# Reading a minibinder interface with a Moraxella sulfurtransferase

The starting design is a helical minibinder of 63 residues, modelled with its second and third helices against a sulfurtransferase from Moraxella. The target sequence may represent a single domain of that protein.

Target: MNHLPSLDDDGHLKNHNDWTPKIAQRLADTIGVTLESEHYQIIGEVRAFFETYHHSPSTRPLIKHLMARLPNLDISNQKLQKLFNTGLVARHVNRIAGLPKPPNCL

Starting design: SSKAEALLKKFKKEKLFELYAEFRKKGKIGNLSFIEFLSKIPERYNPKSEEELIEAAKKLFKV

Folding the sequences together gives this model.
Amino acid sequence: MNHLPSLDDDGHLKNHNDWTPKIAQRLADTIGVTLESEHYQIIGEVRAFFETYHHSPSTRPLIKHLMARLPNLDISNQKLQKLFNTGLVARHVNRIAGLPKPPNCL
Amino acid sequence: SSKAEALLKKFKKEKLFELYAEFRKKGKIGNLSFIEFLSKIPERYNPKSEEELIEAAKKLFKV
Repeated sequence: MNHLPSLDDDGHLKNHNDWTPKIAQRLADTIGVTLESEHYQIIGEVRAFFETYHHSPSTRPLIKHLMARLPNLDISNQKLQKLFNTGLVARHVNRIAGLPKPPNCL
Repeated sequence: SSKAEALLKKFKKEKLFELYAEFRKKGKIGNLSFIEFLSKIPERYNPKSEEELIEAAKKLFKV
């Protein structure tokens, strides 16, 4: 049985410890994204941020963190919008990474 | 890197990421990114299966 763990009302995992790559792909499917190596690199760094700071990064800290950690990916807001097929980058990057919706985010 | 790309061709990226996440959770790989972790696995090990990949990673990171 391949059920999705509990999601909150905004569609984010309620418990980040339930996250797996299969769950990430199921969440990414809802916005038309097939996860590839660059997505996993980004997911890994966002989850590492959460483990360190105990909160999901909002847009500005998210981009700053990814630029510093993944310089070879040329991270920008525009690139993240393209990779994750969304204008709501902080929302959907954290969602696919299995992390709570960041504060003050649509 | 060409090392990380070779592993990504041989193994499912989901399995590689699960291995990375496990080693990171155990504190065995410091602050390595996913690709940096994969790049550290020596090409000479040439793992042919998930079991050989896990054994190579355990040997490299003293697990």

Helix 2 of the binder supplies much of the interface. Its Lys13 lies against target Glu36 and Tyr40, forming a salt bridge with the glutamate. Binder Phe17 meets target Trp19, Tyr40 and Gly44, while binder Glu14 and Glu18 rest against target Pro21. In the following loop, binder Asn31 makes a backbone hydrogen bond to target Arg69. From helix 3, Phe34 contacts target Tyr40 and Ile35 contacts target Gln41.

All structures and binding outcomes here are computed predictions, with no experimental measurement behind them. Each mutant is made from, and compared with, the best design so far, called the baseline.

## Mutant 1: Ile35Phe

The edit Ile35Phe, in binder helix 3, gives a better predicted binder. Isoleucine contacts target Gln41, whereas phenylalanine reaches both Gln41 and Ser37. Binder Leu8, in helix 1, also comes into contact with Ser37. A flat aromatic ring can lie against polar residues as well as nonpolar ones, and it probably covers this stretch of target helix more fully. Phe35 becomes part of the baseline.

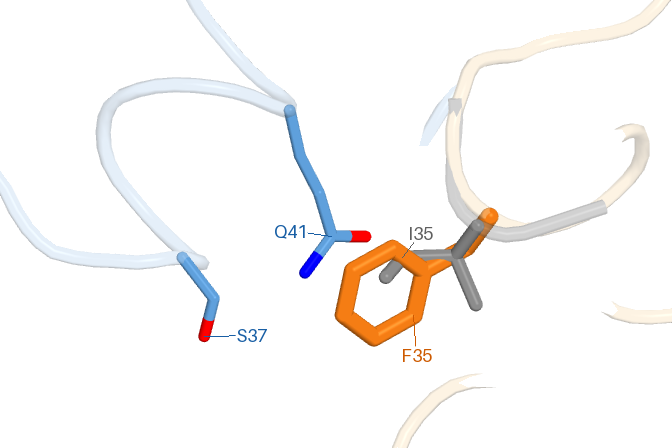
Ile35Phe beside target Ser37 and Gln41, with the old side chain in gray, the new one in orange and target residues in blue. Each close-up shows one of several predicted models, with close polar atoms joined by dashes; the text counts only contacts that most of the models share.

## Mutant 2: Tyr20His

With Tyr20His, in helix 2, predicted affinity falls sharply. The tyrosine only grazes target Gly44, yet the histidine mutant cannot be placed reliably on the target. So light a contact does not explain the loss. The larger ring may help support the binder's own fold, and the baseline keeps it.

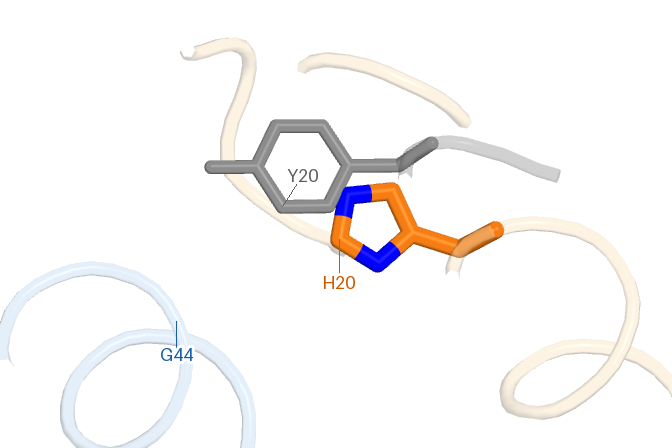
Tyr20His shown with target Gly44.

## Mutant 3: Lys13Tyr

Lys13Tyr, also in helix 2, is strongly disfavored by the calculation. Lysine offers a flexible hydrocarbon chain that can lie along target Tyr40 and a positive tip that pairs with target Glu36. Tyrosine is bulkier and uncharged, and no dependable binding arrangement emerges for it. Loss of the salt bridge is a plausible cause, though poor fit may contribute. Lys13 stays.

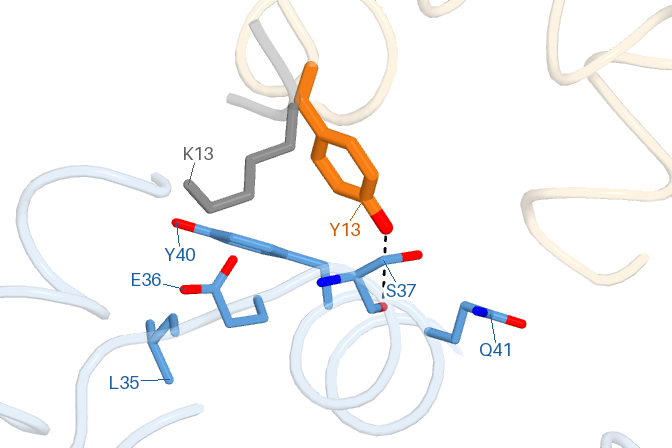
Lys13Tyr among target Leu35, Glu36, Ser37, Tyr40 and Gln41.

## Mutant 4: Phe17Trp

Phe17Trp enlarges a ring in helix 2 and is far inferior by the score. Phenylalanine sits against target Trp19, Tyr40 and Gly44, where the absence of a side chain on glycine can leave room for a ring. The tryptophan mutant's position is too uncertain for its contacts to be read. Its fused rings may exceed the available space, and the edit is dropped.

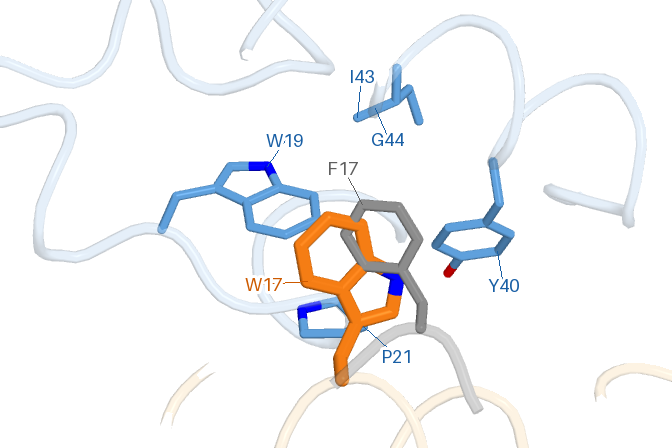
Phe17Trp with target Trp19, Pro21, Tyr40, Ile43 and Gly44.

## Mutant 5: Glu18Ile

The helix 2 edit Glu18Ile makes a poorer predicted binder. Both side chains contact target Pro21, so the contacts leave the difference unexplained. A nonpolar residue might seem a natural partner for proline, but this position may be exposed enough to suit a charged group. Glu18 is retained.

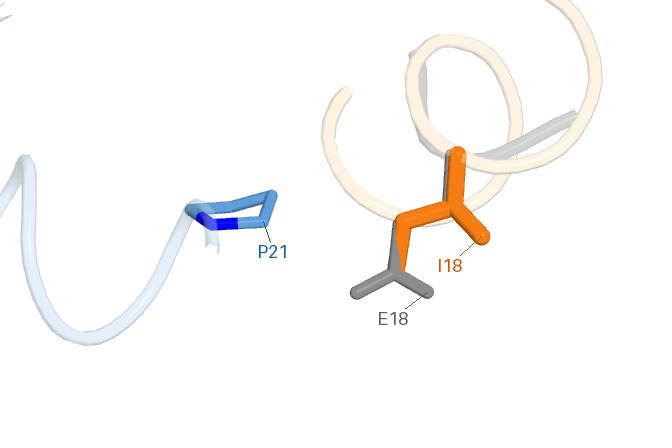
Glu18Ile next to target Pro21.

## Mutant 6: Glu14Tyr

Predicted affinity falls steeply with Glu14Tyr, one turn earlier in the same helix. Glutamate rests against target Pro21, while tyrosine meets target Lys22 instead. Binder Phe17 picks up a contact with Pro21, but binder Leu8 loses target Ser37 and binder Phe34 loses the contact it has in the baseline with target Gln41. These scattered changes suggest that the ring shifts the binder's seating at the expense of helices 1 and 3. The edit is not kept.

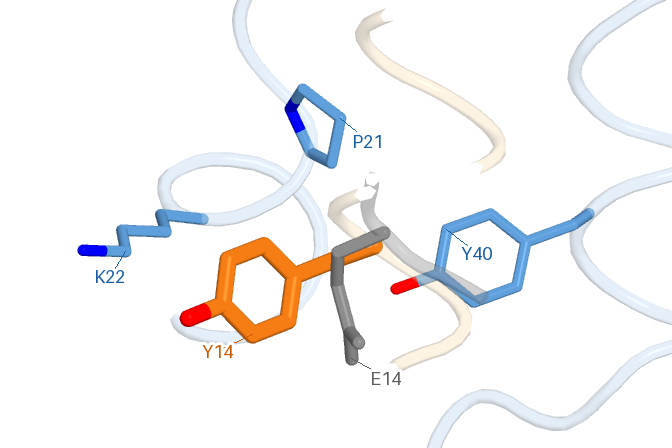
Glu14Tyr near target Pro21, Lys22 and Tyr40.

## Mutant 7: Arg24Lys

The calculation strongly disfavors Arg24Lys, which exchanges one positive residue for another in helix 2. In the baseline, Arg24 forms a salt bridge with target Glu51; with lysine, the complex has no trustworthy model. Arginine reaches farther and can donate paired hydrogen bonds to a carboxylate, so geometry may matter here beyond charge alone. The arginine remains.

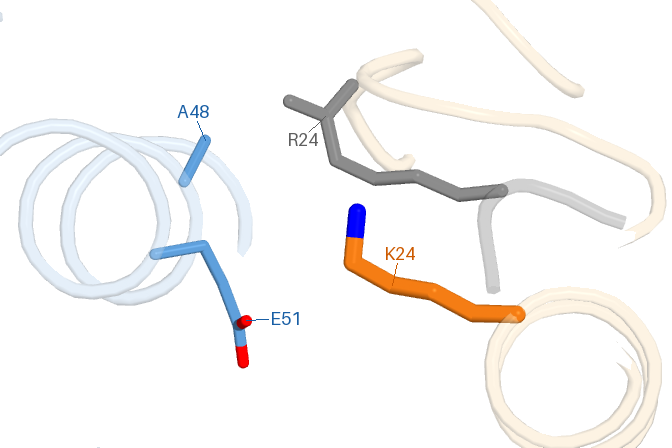
Arg24Lys with target Ala48 and Glu51.

## Mutant 8: Leu32Met

Leu32Met, in the loop between helices 2 and 3, is superior by the score. Leucine and methionine each make only glancing contact with target Arg69, so no new interaction accounts for the gain. The unbranched, more flexible methionine may let the loop settle more comfortably. The baseline now carries both Met32 and Phe35.

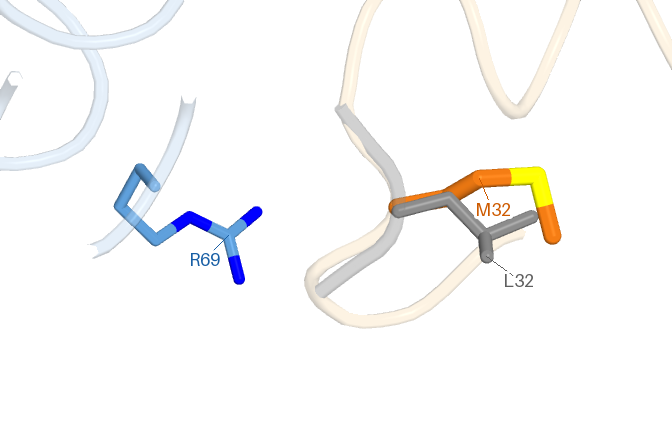
Leu32Met beside target Arg69.

## Mutant 9: Phe35Leu

Predicted affinity falls when helix 3 receives the edit Phe35Leu. Leucine keeps the contact with target Gln41 but no longer reaches Ser37. Binder Leu8 also parts from Ser37, and binder Phe34 from Gln41. Leucine thus resembles the original isoleucine, supporting the inference that this site rewards the breadth of a ring over nonpolar character alone. Phe35 stays.

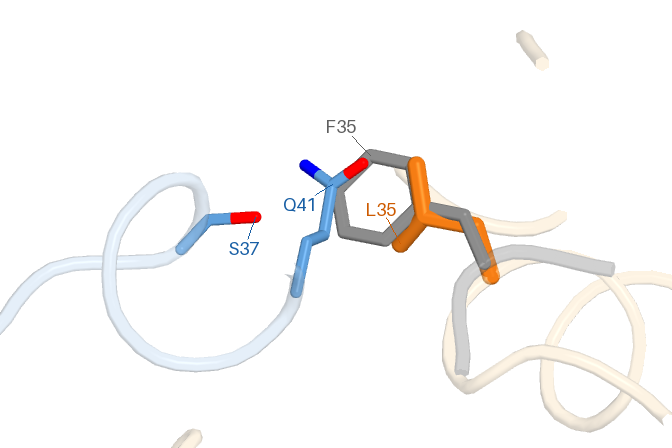
Phe35Leu opposite target Ser37 and Gln41.

## Mutant 10: Phe17Pro

Phe17Pro yields a much poorer predicted binder. It removes the ring that meets target Trp19, Tyr40 and Gly44, and the mutant finds no convincing placement. Proline also lacks a backbone amide hydrogen and may distort helix 2. Taken with the tryptophan result, this suggests a site closely matched to phenylalanine, which is retained.

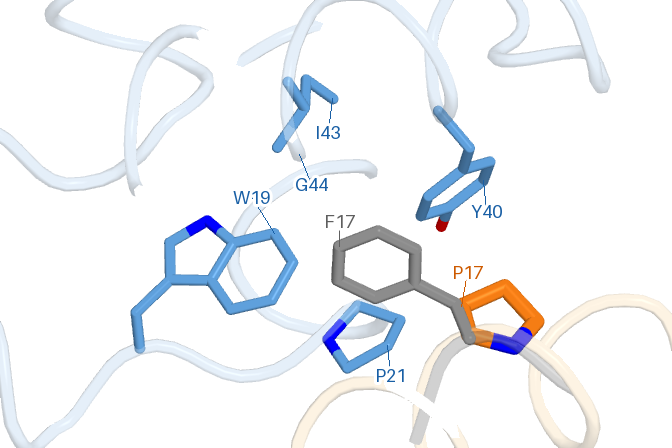
Phe17Pro overlaid on the baseline's pose, with target Trp19, Pro21, Tyr40, Ile43 and Gly44.

## Mutant 11: Lys13Tyr

Made this time in the baseline containing Met32, Lys13Tyr is again far inferior by the score. The lysine's salt bridge to target Glu36 and its contact with Tyr40 give way to an uncertain complex. The loop edit apparently does nothing to relax the demands on position 13, and the baseline is unchanged.

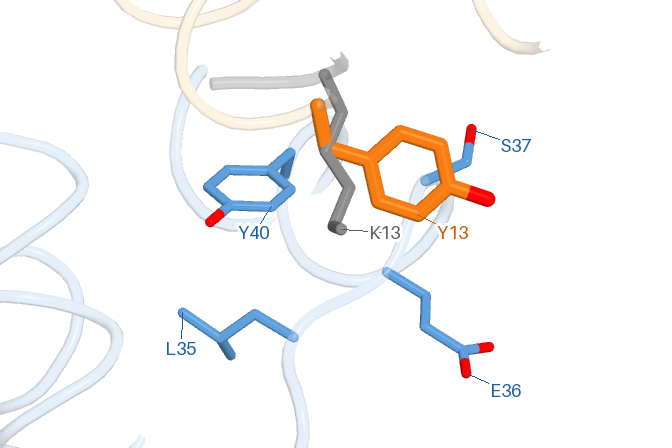
Lys13Tyr alongside target Leu35, Glu36, Ser37 and Tyr40.

## Mutant 12: Arg24Lys

Arg24Lys, repeated with Met32 present, brings another large fall in predicted affinity. Arginine pairs with target Glu51, while the lysine mutant again lacks a well-defined position. Agreement across the two backgrounds strengthens the inference that arginine's length or hydrogen bonding matters. The edit is discarded.

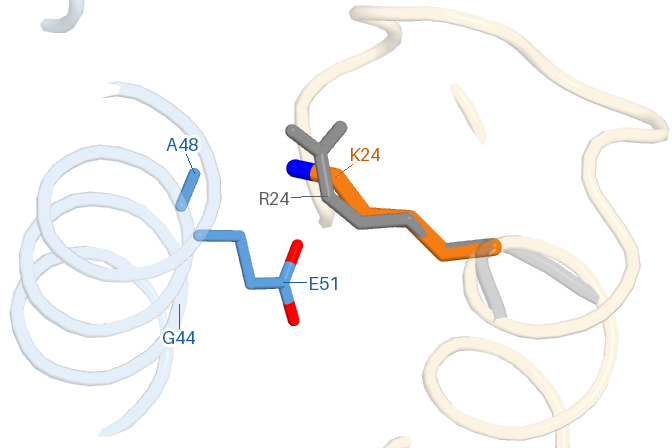
Arg24Lys overlaid on the baseline's pose, with target Gly44, Ala48 and Glu51.

## Mutant 13: Lys13Leu

Lys13Leu is heavily disfavored by the calculation. Leucine could in principle imitate lysine's nonpolar contact with target Tyr40, but it cannot form the salt bridge with Glu36, and its actual contacts cannot be assigned with confidence. An aromatic and an aliphatic replacement now fare alike, which points toward their shared lack of positive charge. Lys13 is kept.

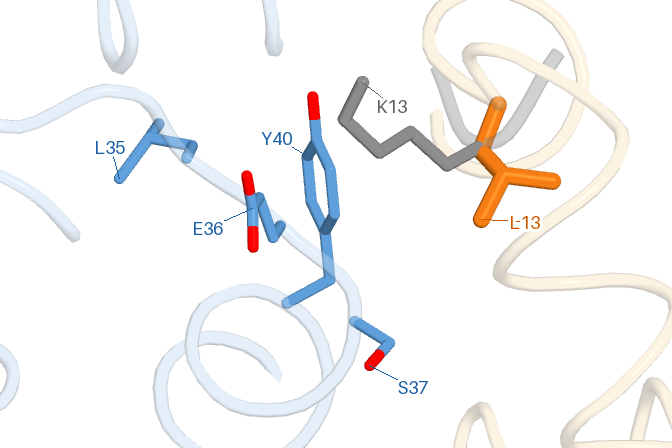
Lys13Leu with target Leu35, Glu36, Ser37 and Tyr40.

## Mutant 14: Glu51Lys

Predicted affinity rises with Glu51Lys in binder helix 4. This residue is distinct from the target's Glu51, the partner of binder Arg24. Neither the old nor the new side chain makes a persistent contact with the target, so the interface offers no direct explanation. Reversing the charge might improve long-range electrostatics or interactions within the binder. Lys51 joins Met32 and Phe35 in the baseline.

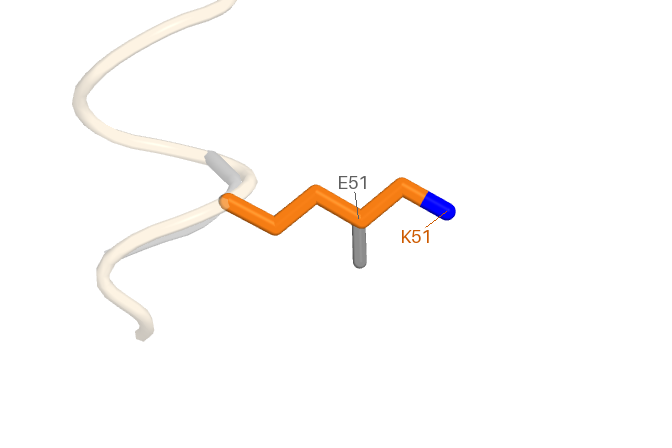
Glu51Lys on the binder, with no target residue close enough to be drawn.

## Mutant 15: Phe34Tyr

Phe34Tyr adds a hydroxyl to a ring in helix 3 and is disfavored by the calculation. Both rings lie against target Tyr40 and Gln41, but in the mutant binder Leu8 loses target Ser37. The hydroxyl may be costly to withdraw from water, or it may nudge the binder out of its previous position. Phe34 remains.

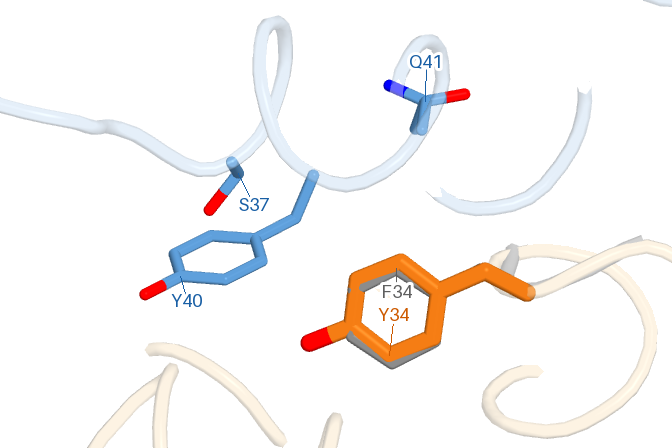
Phe34Tyr near target Ser37, Tyr40 and Gln41.

## Mutant 16: Phe35Leu

In the baseline containing Lys51, Phe35Leu once more gives a poorer predicted binder. Leucine holds target Gln41 but gives up Ser37, and binder Leu8 loses Ser37 too. This time binder Phe34 keeps its contact with Gln41, making reduced coverage of Ser37 the likelier common cause for the two leucine mutants. The ring is retained.

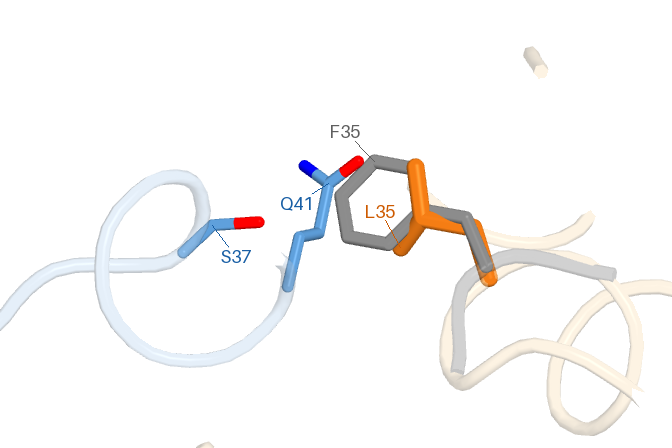
Phe35Leu shown with target Ser37 and Gln41.

## Mutant 17: Glu18Arg

Glu18Arg reverses a charge in helix 2 and proves far inferior by the score. Arginine contacts target Pro21, as glutamate does, but binder Leu8 separates from target Ser37. With neutral isoleucine disfavored earlier and positive arginine more so, this position may prefer negative charge. No salt bridge is seen for Glu18, however, so that reading is tentative. The edit is not carried forward.

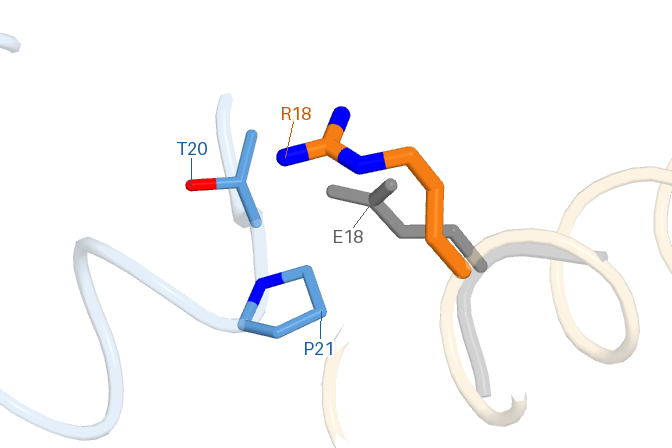
Glu18Arg beside target Thr20 and Pro21.

## The resulting design

The best design overall is mutant 14, which combines Leu32Met, Ile35Phe and Glu51Lys. It is a far better predicted binder than the starting design, and its interface is modelled with confidence.

Final design: SSKAEALLKKFKKEKLFELYAEFRKKGKIGNMSFFEFLSKIPERYNPKSEKELIEAAKKLFKV

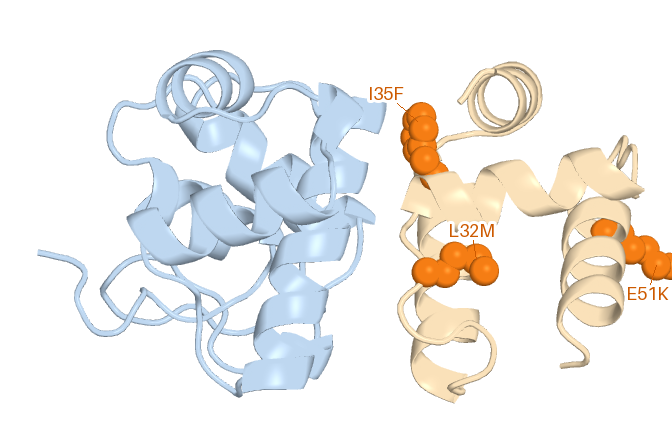
The whole final complex, with the target in pale blue, the binder in pale orange and the side chains from Leu32Met, Ile35Phe and Glu51Lys as orange spheres.

## What this target wants from a binder

The predictions favor aromatic packing along the target helix that bears Ser37, Tyr40, Gln41 and Gly44, flanked by salt bridges. On one side, binder position 13 calls for lysine, whose chain meets target Tyr40 and whose charge pairs with target Glu36. On the other, binder position 24 calls for arginine opposite target Glu51.

Between them, phenylalanine is the preferred residue among those tried at binder positions 17, 34 and 35. Phe17 fits against target Trp19, Tyr40 and Gly44, Phe34 covers Tyr40 and Gln41, and Phe35 spans Ser37 and Gln41. Contact between binder Leu8 and target Ser37 accompanies the favored designs, though no edit tests Leu8 directly. The backbone hydrogen bond from binder Asn31 to target Arg69 is likewise present but untested.

Around this core, the calculation favors keeping binder Glu14 and Glu18 beside target Pro21. It also prefers binder Tyr20, Met32 and Lys51, for reasons their contacts do not reveal. The predictions argue against removing the charge at position 13, shortening Arg24 to lysine, putting tryptophan or proline at 17, adding a hydroxyl at 34, or using a branched aliphatic residue at 35. They also disfavor histidine at 20 and the bulky or positive replacements tried for the glutamates facing target Pro21.